Interviewer: The target is a glyoxalase-like domain-containing protein, with the sequence: MALPMISLEAVNVEASDPAALAQFWATVTGGRAVIHGDTAFLPEARPGGFAMFFQPRSGPRPERTSMHLDLTVPWGSRTAEVDRLVLLGATWRWDVLDEYPHVQWSTLSDPEGNLFCVAEHPPTVGS

The starting minibinder is: SRPQRRAANGVSLAYTRAMRRSERTGTFDREATFRELEAAGKAYGPKADPDSVRQFIRDLLALVQ

Computed backbone of the complex, before any changes:
Amino acid sequence: MALPMISLEAVNVEASDPAALAQFWATVTGGRAVIHGDTAFLPEARPGGFAMFFQPRSGPRPERTSMHLDLTVPWGSRTAEVDRLVLLGATWRWDVLDEYPHVQWSTLSDPEGNLFCVAEHPPTVGS
Amino acid sequence: SRPQRRAANGVSLAYTRAMRRSERTGTFDREATFRELEAAGKAYGPKADPDSVRQFIRDLLALVQ
């Protein structure tokens, strides 16, 4: 069965301060952001990753969004990574723990209030 | 400005494609990559200031090695 042709190239984010938000996300991904005028670009940090664009928001931030990033860390690493992200400017929102057998996660917001999740997946037994 | 943002988007997408290609092939031609990115910037944002676009390209290519 053939795989679809489409792939994720970049996530585009509107921001009140594109350079500052790009720096936060550069620290999350391990990449380096490059500024161009009032925009910023964060190249993917590693093969199989994704890039981000940051551009100025011309109006008020929407009260709600319908999409957010789901990021993953190795099993057992979620709490330490969340602590690191909070020190870097994220805000912890809530945890979903012990509710699903294959995943647990924390939901955070970045410095501009955009929600994202940091998930961890227990290893499968006996493969 | 809108023309500068369009050019930056074009350059950034071309940079992503070029780096993915370099990872697959194990090769990197800096001069050819610069020309590729400049062409993308022009295609996406033809009214953008070309000196500003070229500086952005230089800043991106500085991340390589």

Designer: All structures and outcomes here are computed predictions, untested by experiment.

Interviewer: Binder Glu23, in helix 1, rests against target Pro47. How would you characterise the impact of glutamate 23 to arginine on the bound state?

Designer: It is predicted to be essentially unaltered. Arginine also rests against Pro47, a contact that seems indifferent to charge. The starting design remains the template.

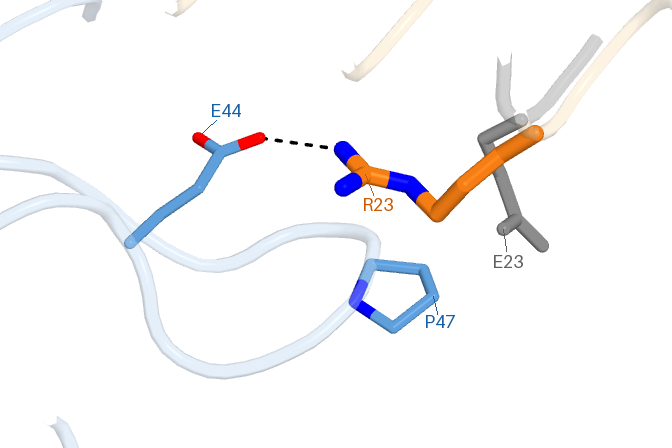
Glutamate 23 to arginine near target Glu44 and Pro47, with the old side chain gray, the new one orange and target residues blue. These views use one predicted model apiece and draw its polar contacts as dashes; the description keeps to bonds found in a majority of the models.

Interviewer: Asn9, in helix 1, only grazes target Phe53. Tell me if asparagine 9 to leucine compromises binding.

Designer: It doesn't; predicted binding is far stronger, and this becomes the template. Leucine settles against Phe53, probably suiting the aromatic ring better than a polar amide does. Binder Arg5 and Tyr15 also gain contact with target Asp38 and Phe41 respectively, and binder Thr16 hydrogen-bonds to the backbone of target Glu9.

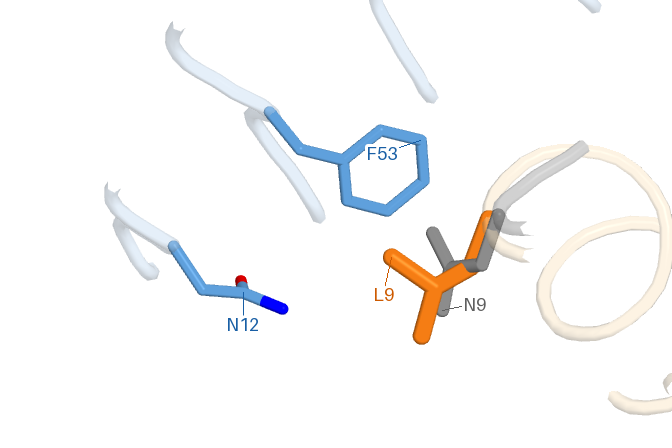
Asparagine 9 to leucine, with target Asn12 and Phe53.

Interviewer: Gln4, early in helix 1, just brushes target His36. Evaluate the effect of glutamine 4 to glutamate on affinity.

Designer: There is no discernible effect on predicted affinity. Glutamate stays equally peripheral, so its charge probably matters little. The template stands.

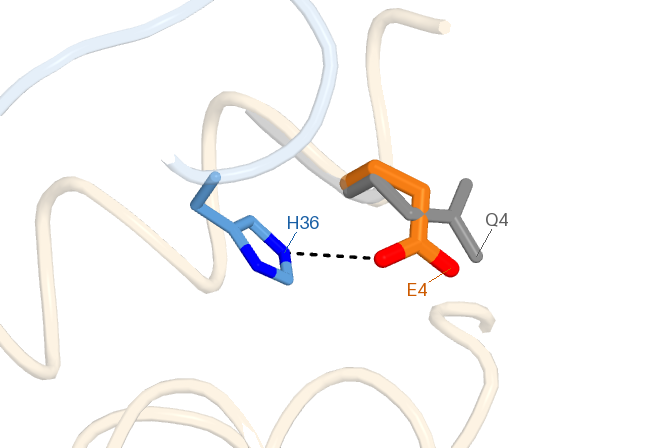
Glutamine 4 to glutamate, with target His36.

Interviewer: In helix 1, Arg5 forms a salt bridge with target Asp38 and touches Thr39 and Pro56. Arg20 forms one with target Glu44 and hydrogen-bonds to the Leu8 backbone. Do arginine 5 to lysine and arginine 20 to tryptophan make this a better binder?

Designer: No, a far worse one in the predictions, so neither is kept. Lysine touches target Thr39 and hydrogen-bonds to Gln55. Tryptophan lies against target Ser7, Leu8 and Glu9 and hydrogen-bonds to Glu44. Both salt bridges and the backbone bond vanish, a likely cost that I can't divide between the substitutions.

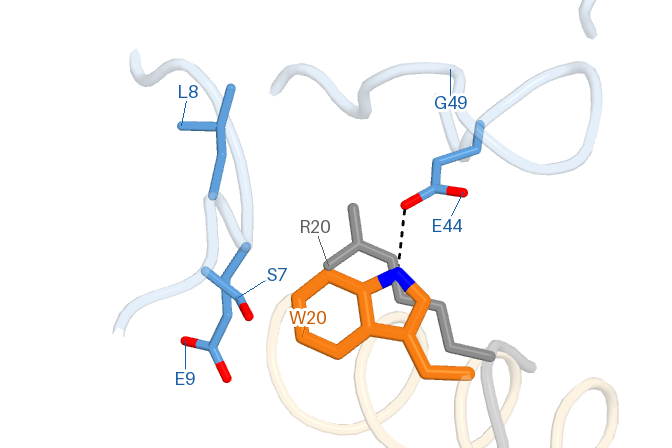
Arginine 20 to tryptophan, with target Ser7, Leu8, Glu9, Glu44 and Gly49.

Interviewer: In helix 3, Val53 hardly reaches target His36, while Phe56 covers target Val34 and His36. Can I order valine 53 to alanine with phenylalanine 56 to serine without worrying about losing binding?

Designer: No, binding is expected to drop, and the template stays. Alanine remains marginal. Serine hydrogen-bonds to His36 but leaves Val34, which binder Asp59 now touches. I suspect the lost hydrophobic bulk, though neither substitution appears alone.

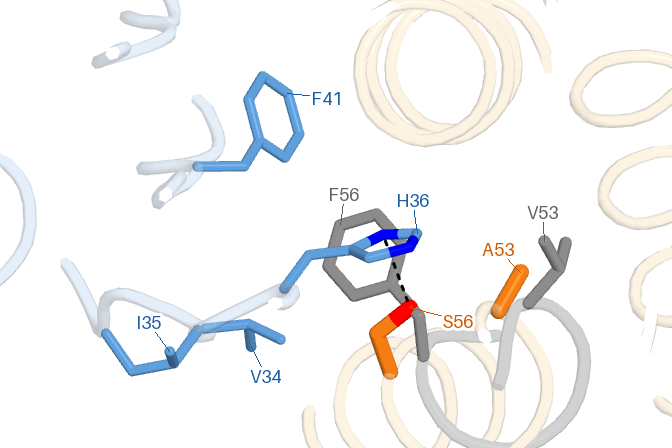
Phenylalanine 56 to serine and valine 53 to alanine, with target Val34, Ile35, His36 and Phe41.

Interviewer: Further along helix 3, Asp59 skims target Val34 and Leu60 sits against it. Does the binder bind better with aspartate 59 to proline and leucine 60 to tyrosine?

Designer: No, modelled binding is far worse, and both are dropped. Proline touches target His36, and tyrosine spans Val34, His36 and Phe41. However, binder Arg17, Phe56 and Leu63 lose target Glu9, Val34 and Arg32 respectively, and binder Glu23 nears the like-charged target Glu44. Proline may distort the helix, tyrosine may crowd the interface, or both.

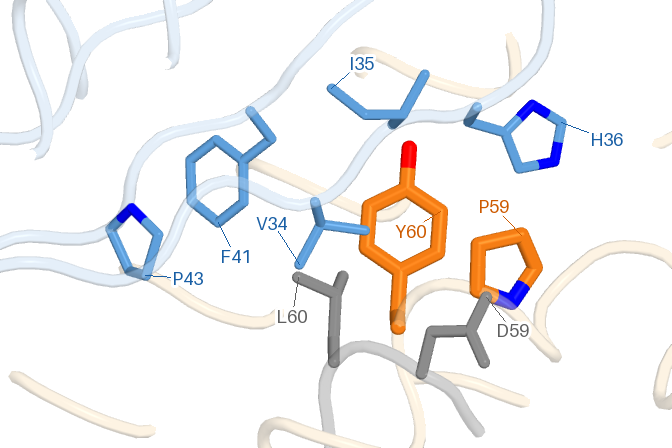
Leucine 60 to tyrosine and aspartate 59 to proline, with target Val34, Ile35, His36, Phe41 and Pro43.

Interviewer: Tyr15, in helix 1, lies against target Phe41 and Pro43. How would you characterise the impact of tyrosine 15 to arginine?

Designer: The bound state is predicted to be greatly destabilised, so tyrosine stays. The mutant has no reliable placement on the target, leaving no contacts to describe. Presumably a flexible, charged side chain is a poor replacement for an aromatic ring against those nonpolar residues.

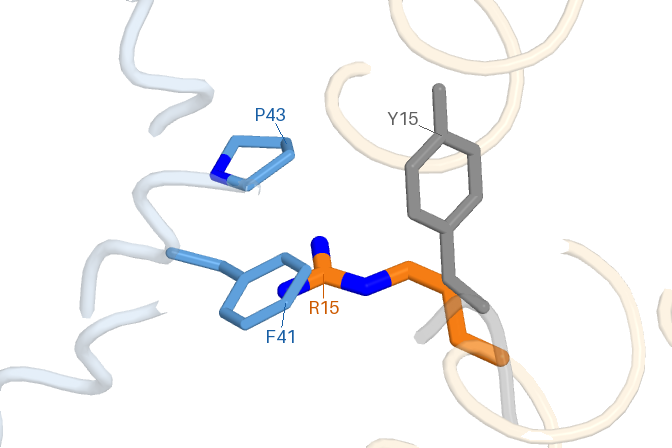
Tyrosine 15 to arginine, laid onto the earlier design's pose, with target Phe41 and Pro43.

Interviewer: Leu13, in the same helix, leans on target Glu9. Tell me if leucine 13 to histidine compromises binding.

Designer: Yes, predicted binding is compromised, and leucine stays. Histidine keeps the Glu9 contact and adds a hydrogen bond, so the contacts don't explain the loss.

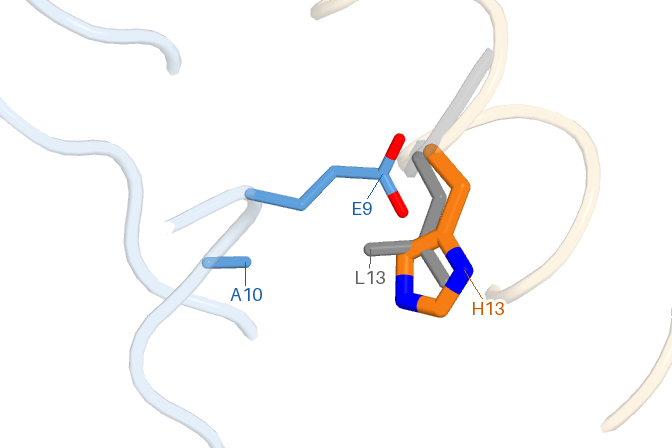
Leucine 13 to histidine, with target Glu9 and Ala10.

Interviewer: Back in helix 3, Phe56 contacts target Val34 and His36, and Asp59 scarcely meets Val34. Evaluate the effect of phenylalanine 56 to leucine with aspartate 59 to glutamine.

Designer: Computed affinity is about the same, so the template holds. Leucine retains His36, while glutamine takes over Val34, possibly compensating. Binder Ser52 gains a hydrogen bond to His36, and binder Ala8 loses touch with it.

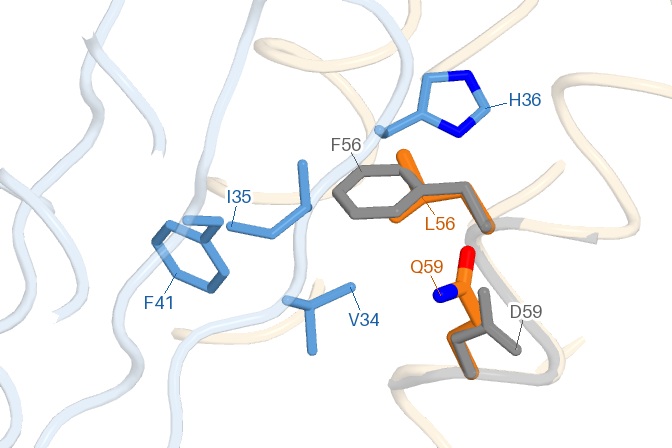
Phenylalanine 56 to leucine and aspartate 59 to glutamine, with target Val34, Ile35, His36 and Phe41.

Interviewer: Leu9 meets target Phe53, and Leu63, late in helix 3, nestles against target Arg32, Val34 and Pro43. Do leucine 9 to valine and leucine 63 to glutamate make this a better binder?

Designer: No, a worse one by prediction, and both leucines stay. Valine still touches Phe53, but glutamate keeps only Arg32, without a salt bridge. Binder Arg5 also loses some contact with target Asp38. Reduced nonpolar contact is a plausible cause, and either substitution could contribute.

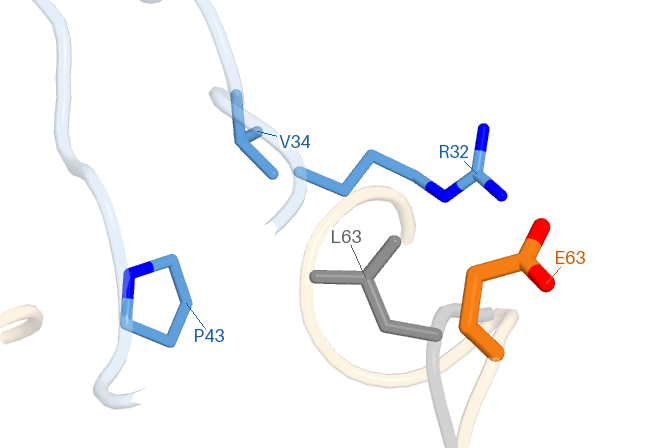
Leucine 63 to glutamate, with target Arg32, Val34 and Pro43.

Interviewer: Glu23 still rests against target Pro47. Can I order glutamate 23 to aspartate without losing binding?

Designer: Yes, binding is expected to hold steady, though the template doesn't change. The shorter aspartate hardly reaches Pro47, suggesting that this contact contributes little.

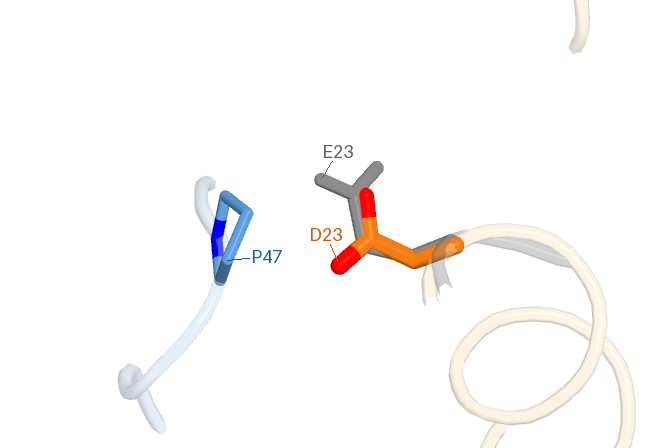
Glutamate 23 to aspartate, with target Pro47.

Interviewer: Leu60 sits against target Val34. Does the binder bind better with leucine 60 to phenylalanine?

Designer: No, far worse in the predictions, so leucine remains. Phenylalanine reaches target Val34 and Phe41, but binder Tyr15 loses Phe41 and binder Leu63 loses target Pro43. The ring seems to displace its neighbours, which would also fit the earlier mutant with tyrosine here.

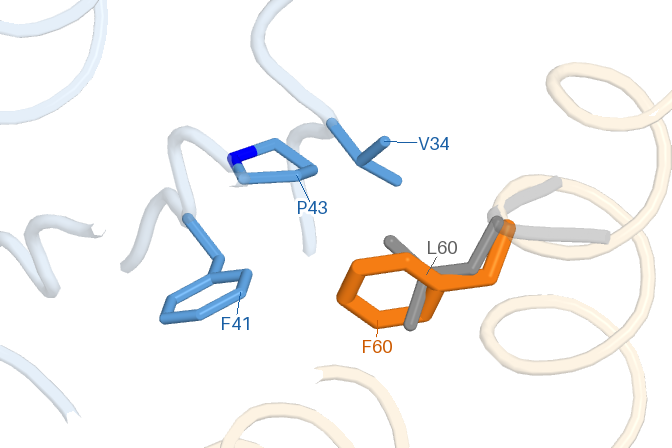
Leucine 60 to phenylalanine, with target Val34, Phe41 and Pro43.

Interviewer: Gln4 has only its glancing contact with target His36. How would you characterise the impact of glutamine 4 to asparagine?

Designer: The modelled bound state is practically unaltered, and the template stays. Asparagine also just brushes His36, so this position probably does little at the interface.

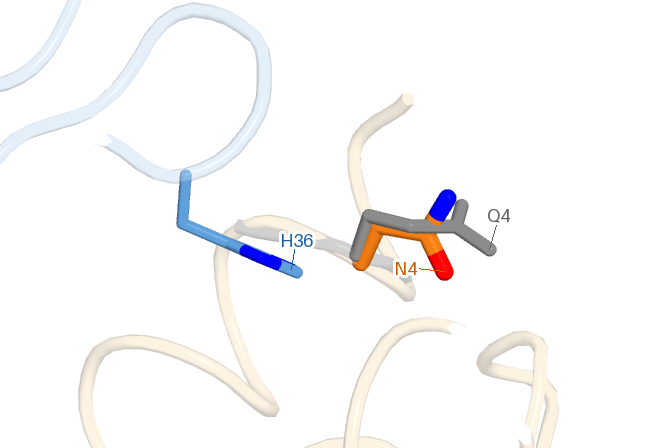
Glutamine 4 to asparagine, with target His36.

Interviewer: In helix 1, Ala8 touches target His36 and Phe53, and Glu23 touches target Pro47. Tell me if alanine 8 to asparagine with glutamate 23 to arginine compromises binding.

Designer: It doesn't; predicted binding strengthens, and both enter the template. Asparagine keeps Phe53 and hydrogen-bonds to target Thr39 and the His36 backbone. Arginine keeps Pro47 and now forms a salt bridge with target Glu44. Binder Ser52 gains hydrogen bonds to His36, which binder Gln55 also touches. Arginine alone made no difference earlier, so I infer that asparagine's bonds matter, though the pair may cooperate.

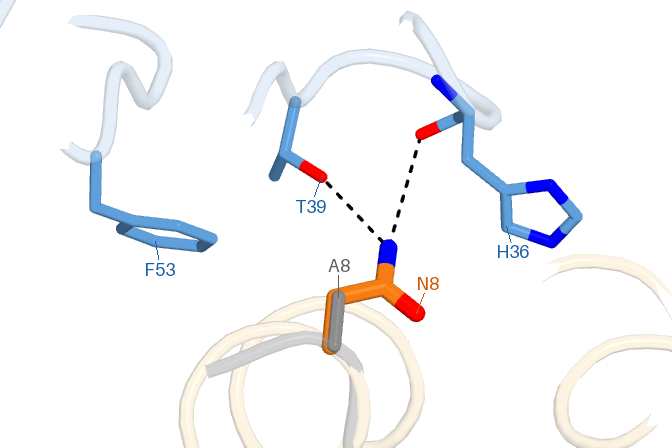
Alanine 8 to asparagine, with target His36, Thr39 and Phe53.

Interviewer: Leu9 lies against target Phe53, and Arg17, also in helix 1, forms a salt bridge with target Glu9. Evaluate the effect of leucine 9 to tyrosine with arginine 17 to valine.

Designer: Predicted affinity decreases sharply, and neither is kept. Tyrosine still meets Phe53, but valine hardly reaches Glu9. Binder Thr16 loses its bond to the Glu9 backbone, and binder Arg5 some contact with target Asp38. The missing salt bridge, tyrosine's bulk, or both could be responsible.

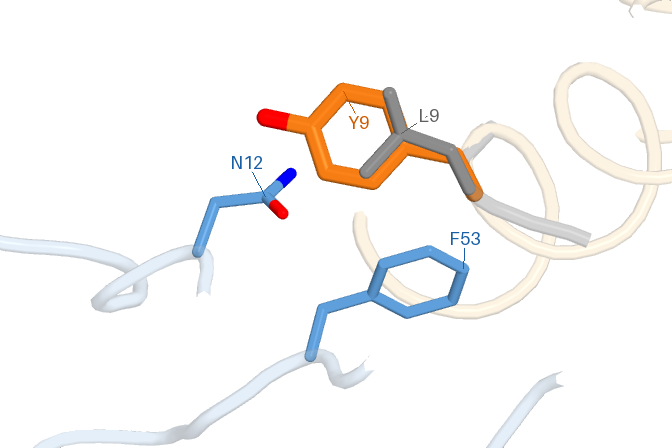
Leucine 9 to tyrosine, with target Asn12 and Phe53.

Interviewer: In helix 3, Ser52 hydrogen-bonds to target His36 through its side chain and backbone, and Leu63 contacts target Arg32, Val34 and Pro43. Do serine 52 to arginine and leucine 63 to phenylalanine make this a better binder?

Designer: No, the predictions make it a worse one, so the template stands. Arginine keeps only the backbone bond, and phenylalanine loses Pro43. Either loss might account for the decline.

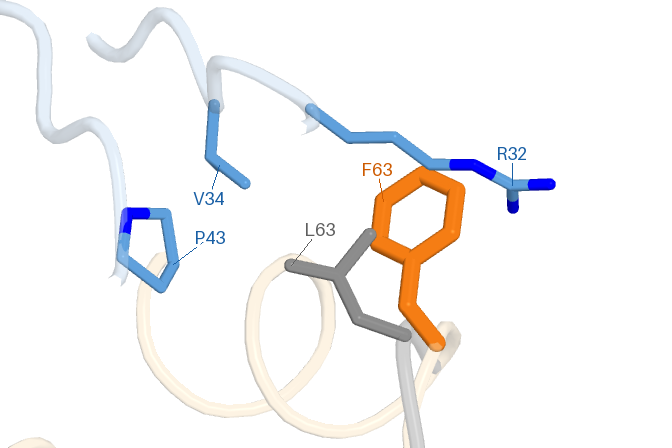
Leucine 63 to phenylalanine, with target Arg32, Val34 and Pro43.

Interviewer: Which design is best overall?

Designer: The template carrying asparagine 9 to leucine, alanine 8 to asparagine and glutamate 23 to arginine. It is predicted to bind far better than the start, with a confidently modelled interface. Its sequence is: SRPQRRANLGVSLAYTRAMRRSRRTGTFDREATFRELEAAGKAYGPKADPDSVRQFIRDLLALVQ

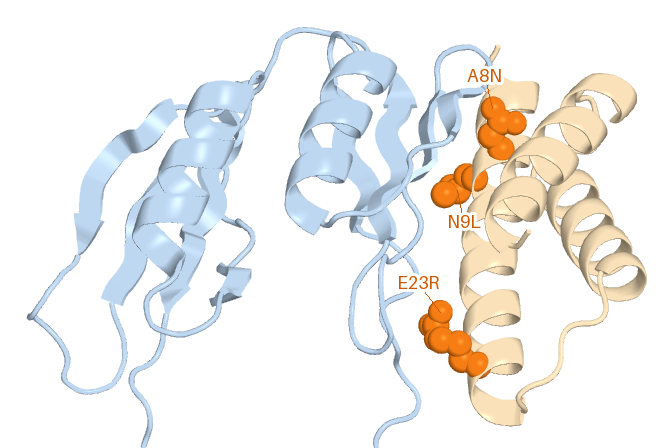
The final complex, with the target pale blue, the binder pale orange and side chains that differ from the start as orange spheres.

Interviewer: What does this target want from a binder?

Designer: The predictions favor nonpolar contact with its strands: binder Leu9 against target Phe53, Tyr15 against Phe41 and the nearby loop's Pro43, and Leu60 against Val34. They also favor keeping binder Leu13 beside target Glu9.

Combined substitutions suggest, less certainly, binder arginines at 5, 17 and 20 facing target Asp38, Glu9 and Glu44, and small polar side chains, Asn8 and Ser52, bonding around target His36. They likewise point to a sizeable hydrophobic residue at binder position 56 and leucine at 63. Binder positions 4 and 23 tolerate the alternatives tried.

The predictions argue against arginine at 15, histidine at 13, aromatic rings at 60 and probably proline within helix 3. An added contact is no gain in itself, especially when it displaces its neighbours.